The starting design is a 66-residue minibinder that lays its third strand alongside a strand of the target, a DUF3168 domain-containing protein from Bradyrhizobium. All structures and binding outcomes described here are predicted, and none has been measured.

Target sequence: MSDTPVLATFPATIQLTAQHVADQIIAAFEGGSNYWIEEVTPKKGRELAKERPWYACPNVWSGDFLIEIKVQEDKAYELTPASIKTGLDYLSKQAASRIAEIVEENGDAETGDVFLQACLFGDIVYG

Starting design: LKYSKNRFYKFNLIKDEDGKLKAILISIEDLEGETITFIDSEEEVDVEDLPKENVFLSTYPYRKRR

In silico complex, binder last:
Amino acid sequence: MSDTPVLATFPATIQLTAQHVADQIIAAFEGGSNYWIEEVTPKKGRELAKERPWYACPNVWSGDFLIEIKVQEDKAYELTPASIKTGLDYLSKQAASRIAEIVEENGDAETGDVFLQACLFGDIVYG
Amino acid sequence: LKYSKNRFYKFNLIKDEDGKLKAILISIEDLEGETITFIDSEEEVDVEDLPKENVFLSTYPYRKRR
């Protein structure tokens, strides 16, 4: 597709719910991101889950969570509420179509993988 | 794969070339420590051979390693 001059720039407000986050984490942990994640340990917030699996419960993601994610052949990284803001900032600037997939609930395992990487790394590193 | 009662096993469902349902192990959760260990395996298992307990079959689309 050929590039054309920018016609307009405009701000937009997009609201992300704890359920949207849970859905992306489900997509990542249940198939999207297993090729780069070694282990996940819920350091804080798992106690808010009311059913198994804990990461599918929106309550976890609406609280002050701290999830440790050990990356294969690398260090562990922390997933926190601040990480979500980092991920949304990255996606809105570099991959806005993924934001649309998340809020329209029509993404797949790759959507979840991209979301999680953006949150943890501020970039898409794997894949 | 040997199964343990102290762990919870999550599989993703797929279909083989003949349309038969198979499962691929995607993670193991230590039920006491709540740590989830992710498995990077493409080994397909017959669904009928899965243990009766501590197993979850995910219908979420599985993405193979790129």

Binder I36 and F38 pair with the backbone of target V40 and E38, and F38 also nestles against target F29, N34, I37 and V40. On the same strand, binder E34 forms a salt bridge with target R46. Elsewhere, binder K10 and S58 engage target E30, while the binder's loop residue Y60 rests on the target's helical A27 and A109.

## Variant 1: E34V/D40I/R63P

E34V/D40I/R63P ranks far lower than the start, which remains the working design. Valine cannot keep the salt bridge to target R46, whereas the binder's loop residues D40 and R63 have little contact to lose. No reliable pose emerges, and the three effects cannot be separated.

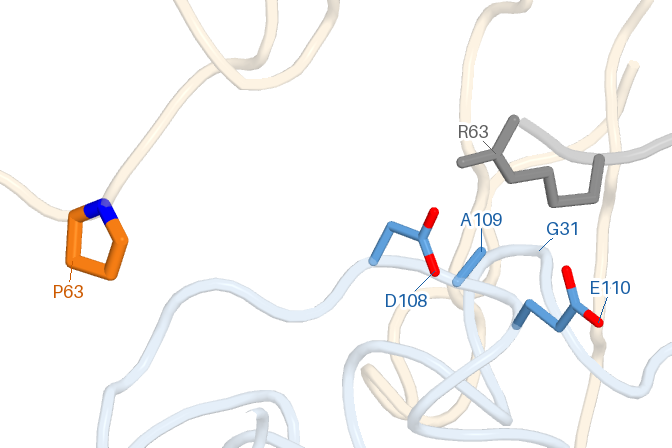
R63P is overlaid on the earlier pose, with the old side chain gray, the new one orange, and target G31, D108, A109 and E110 blue. Each close-up shows one of several predicted models, with close polar atoms joined by dashes; a bond that most other predictions lack is treated as absent in the text.

## Variant 2: F38G/Y60H/R66F

With F38G/Y60H/R66F, predicted binding is greatly reduced. The complex cannot be modelled with confidence. Losing the well-packed ring of binder F38 is a plausible cause, although the two loop substitutions may contribute.

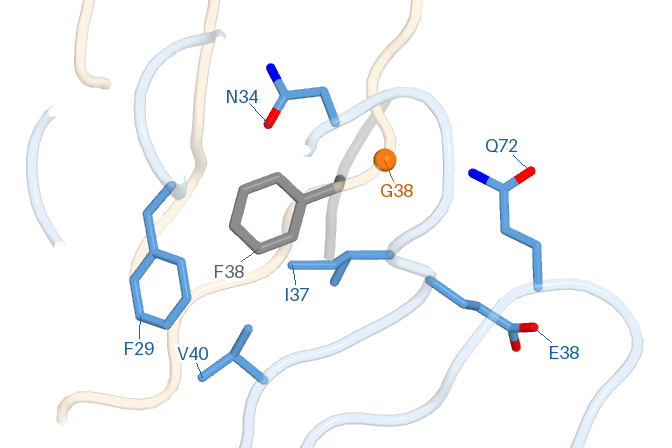
F38G is shown with target F29, N34, I37 and V40.

## Variant 3: E34Y

E34Y alone is predicted to bind much worse. A bulky, neutral ring replaces the glutamate that pairs with target R46, and the binder finds no dependable placement, perhaps through crowding.

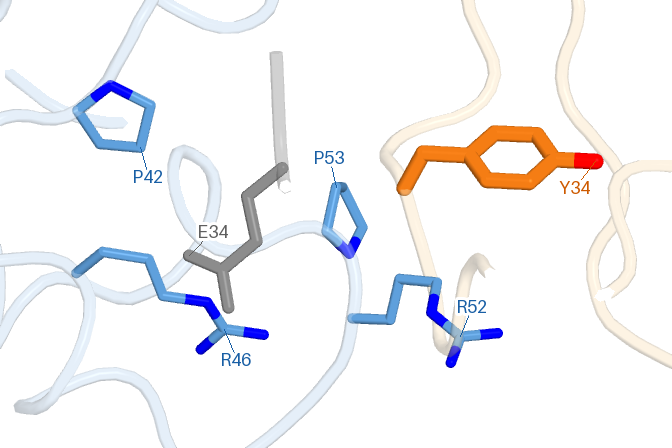
E34Y is overlaid on the earlier pose beside target P42, R46, R52 and P53.

## Variant 4: R63H

R63H leaves predicted binding essentially unchanged and is not retained. In this binder loop, arginine only grazes target G31 and E110, whereas histidine lies against target G32 and A109, with no evident benefit.

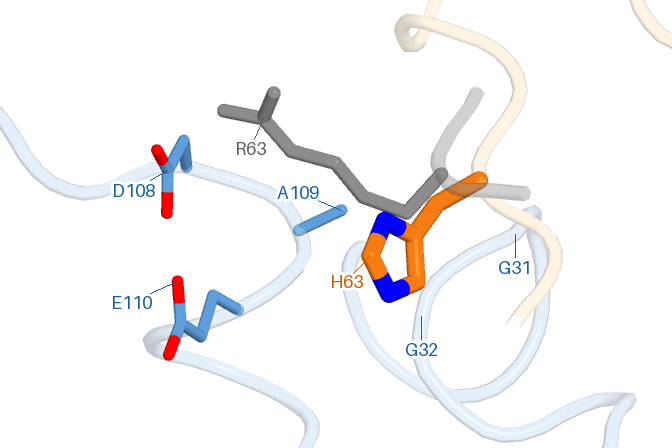
R63H appears with target G31, G32, A109 and E110.

## Variant 5: E34G

E34G ranks far higher and becomes the working design. The salt bridge disappears, but the glycine backbone hydrogen-bonds to target W54, and the backbones of binder L31 and E32 now bond to target R46. Given the tyrosine and valine variants, the likely explanation is that removing the side chain lets the main chain settle closer, which outweighs the lost charge pair.

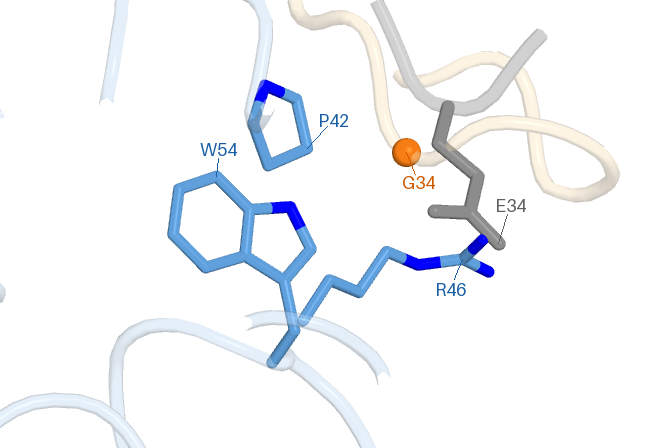
E34G is shown with target P42, R46 and W54.

## Variant 6: K10V/G33T/T35K

Predicted binding is improved by K10V/G33T/T35K, and all three substitutions are carried forward. On the binder's first strand, V10 packs against target E30, giving up lysine's salt bridge there and its hydrogen bond to target Y55, but removing a positive charge near target R52. Binder K35 lies across target E39 and T41, while binder T33 stays peripheral. Reduced repulsion and added packing may both help, but no single substitution can be credited.

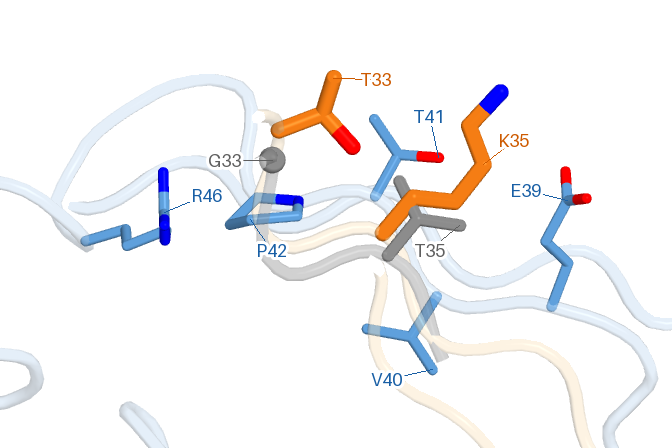
T35K and G33T appear with target E39, T41, P42 and R46.

## Variant 7: T33Q

T33Q sharply reduces predicted binding. Threonine only brushes target P42 and R46, and the variant has no reliable pose, so contacts do not explain the drop. This binder loop may accommodate only short side chains.

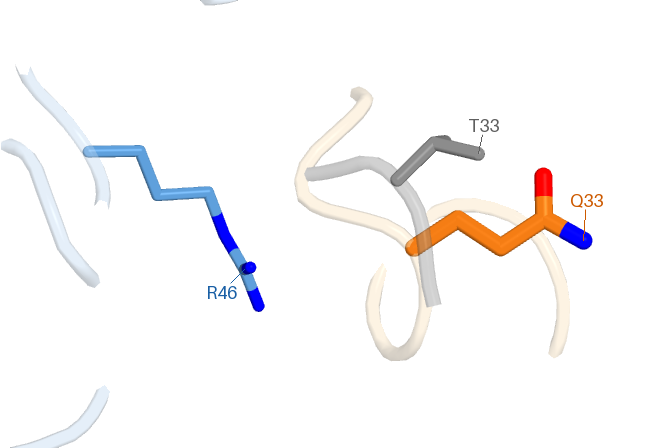
T33Q is shown beside target R46.

## Variant 8: F38A

F38A is predicted to bind worse. Alanine preserves the strand pairing with target E38 but no longer reaches target F29, N34, I37 or V40. Binder I36 picks up contacts with target F29 and V40, apparently too little to replace the ring.

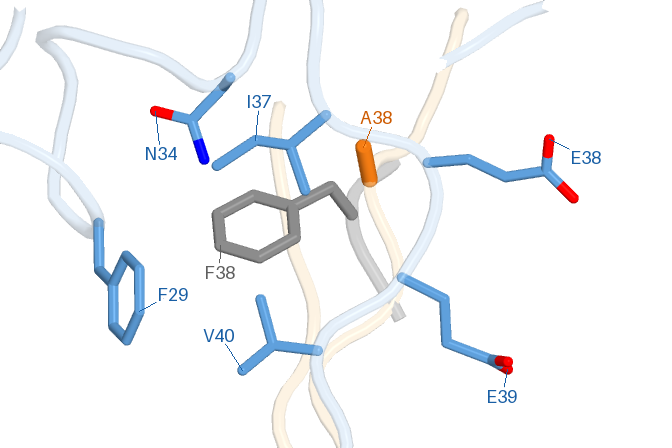
F38A appears among target F29, N34, I37, E38 and V40.

## Variant 9: K35H

K35H ranks about level with the working design, so lysine stays. Histidine keeps the contact with target E39 and hydrogen-bonds to target T41 and the V40 backbone, suggesting that several polar residues suit this strand position.

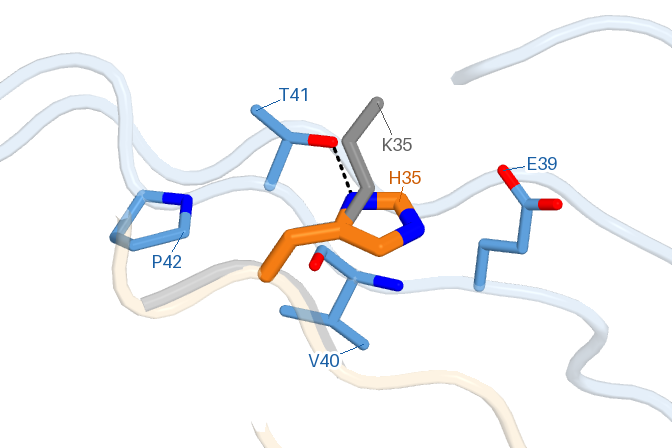
K35H is shown with target E39, V40 and T41.

## Variant 10: E32S/K35R/R65K

Predicted binding is about the same for E32S/K35R/R65K, which is not adopted. Binder R35 gains a salt bridge to target E39 and a hydrogen bond to target T41, while binder S32 loses the backbone bond to target R46, so the effects may cancel. Binder position 65 still just skims target Y35.

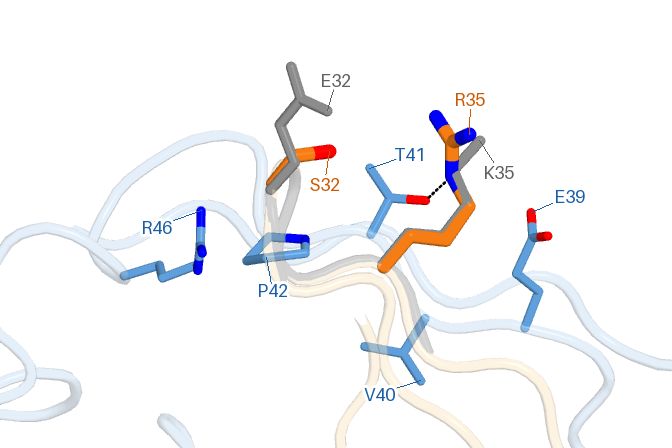
K35R and E32S appear with target E39, T41 and R46.

## Variant 11: K22Q/T37V/Y60F

K22Q/T37V/Y60F makes no appreciable difference to the ranking and is set aside. Binder V37 leans on target E39, and binder F60 keeps tyrosine's contacts while adding target I26, suggesting that the hydroxyl is dispensable. Binder position 22 makes no lasting contact in either form.

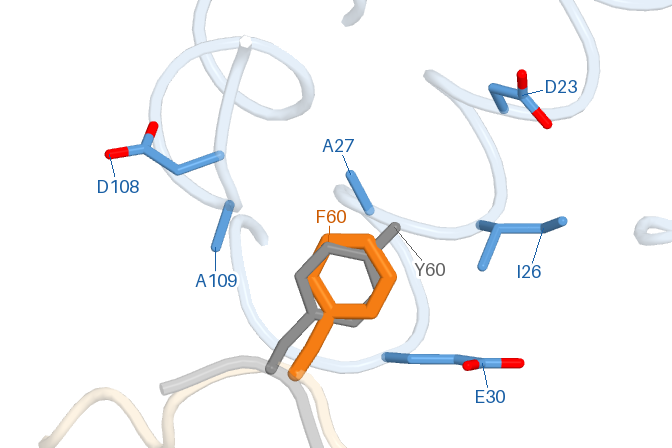
Y60F is shown with target I26, A27, E30 and A109.

## Variant 12: F38Q

F38Q is predicted to bind about as well as the working design, which keeps phenylalanine. Glutamine maintains the strand pairing and the packing against target I37, and hydrogen-bonds to target N34 and the F29 backbone. Unlike alanine, it seems long enough to make up for the ring through polar contacts.

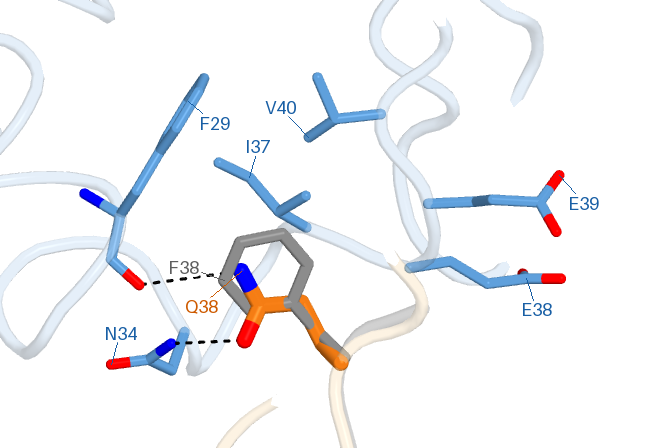
F38Q appears among target F29, N34, I37 and E38.

## Variant 13: Y62F

With Y62F, predicted binding is effectively unchanged, and the working design stands. Tyrosine has no steady partner from this binder loop, and phenylalanine comes only into glancing contact with target G31 and N34.

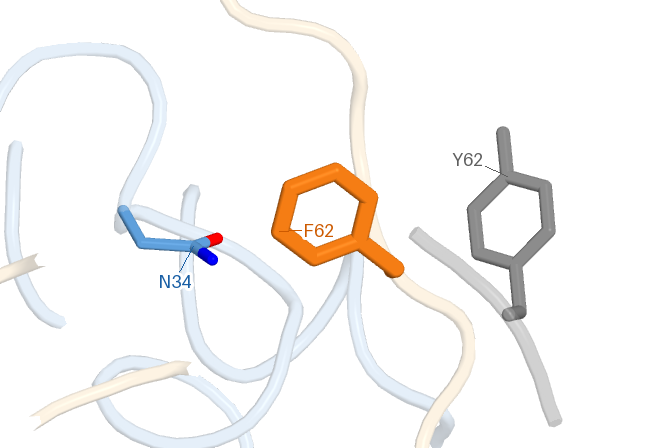
Y62F is shown near target N34, with the old binder overlaid on the new pose.

## Variant 14: I26L

I26L ranks much the same and is not kept. On the binder's second strand, leucine retains the contact with target E30 and adds target N34, while binder V10 and F56 lose their packing against that glutamate. The contacts seem merely redistributed.

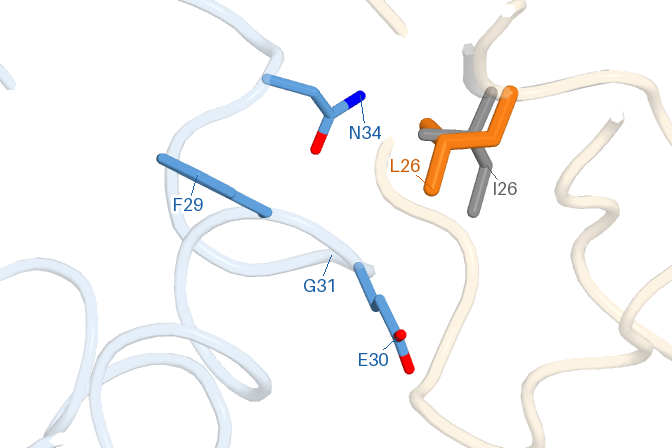
I26L appears with target F29, E30, G31 and N34.

## Variant 15: K35W

K35W ranks far lower. Lysine lies over target E39 and T41, but tryptophan yields no trustworthy pose. Since threonine, histidine and arginine are also tolerated, the large, rigid indole probably fits poorly along the paired strands.

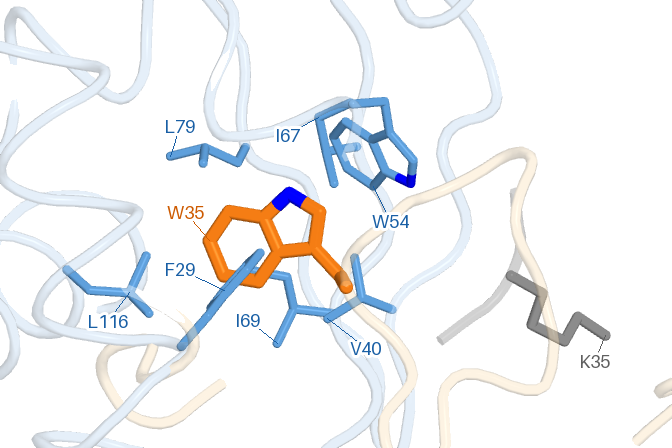
K35W is overlaid on the earlier pose, with target residues including F29, V40 and W54.

## Variant 16: R63E

R63E leaves predicted binding about where it was, and arginine is retained. Glutamate gives up the contact with target G31 and finds no other. Tolerance of a charge reversal suggests that this loop side chain contributes little.

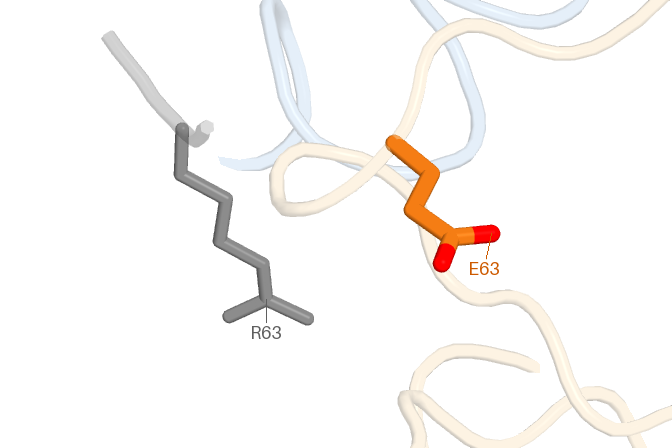
R63E is shown with the old binder overlaid on the new pose and no target residue near enough to draw.

## Variant 17: Y62Q

Y62Q is predicted to bind better and joins the working design. Where tyrosine has no steady contact, glutamine hydrogen-bonds to target N34 and the E30 backbone. Neighbouring binder R63 also gains hydrogen bonds to target Y35 and the G31 backbone. The amide, both a donor and an acceptor, probably anchors the loop in a way that neither aromatic residue does.

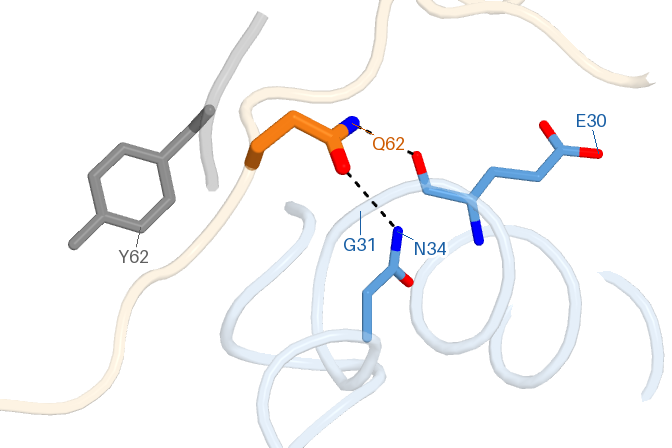
Y62Q appears with target E30, G31 and N34, with the old binder overlaid on the new pose.

## The final design

The best design of the series carries K10V/G33T/E34G/T35K/Y62Q. It ranks far higher than the start, and its interface is predicted with confidence.

Final sequence: LKYSKNRFYVFNLIKDEDGKLKAILISIEDLETGKITFIDSEEEVDVEDLPKENVFLSTYPQRKRR

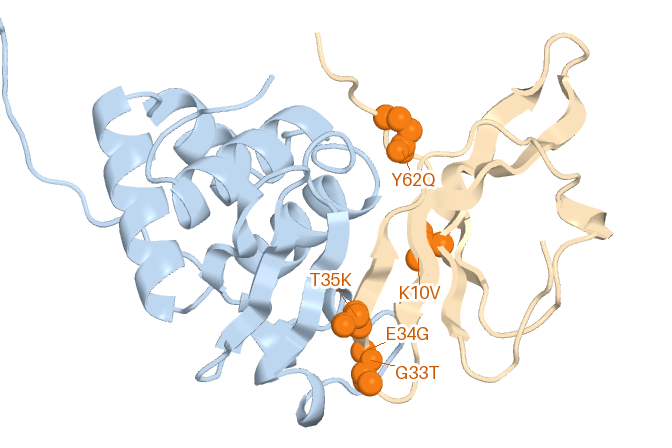
The final complex is shown with the target pale blue, the binder pale orange, and side chains that differ from the start as orange spheres.

## What the target asks of a binder

The predictions favor a binder strand paired with target E38 and V40, with binder I36 against target W54 and Y55. The clearest preference is for glycine at binder position 34, which appears to let the backbone reach target W54 and R46. Binder position 38 needs enough side chain to reach target F29, N34 and I37, as phenylalanine and glutamine do, while position 35 accepts a range of polar residues.

Around target E30, the favored binder has aliphatic residues at positions 10 and 26, a ring at 60 and glutamine at 62, although V10 is never tested alone and the ring is never removed. Binder position 63 is permissive. The predictions disfavor bulk at binder position 34, glutamine at 33, tryptophan at 35 and very small residues at 38.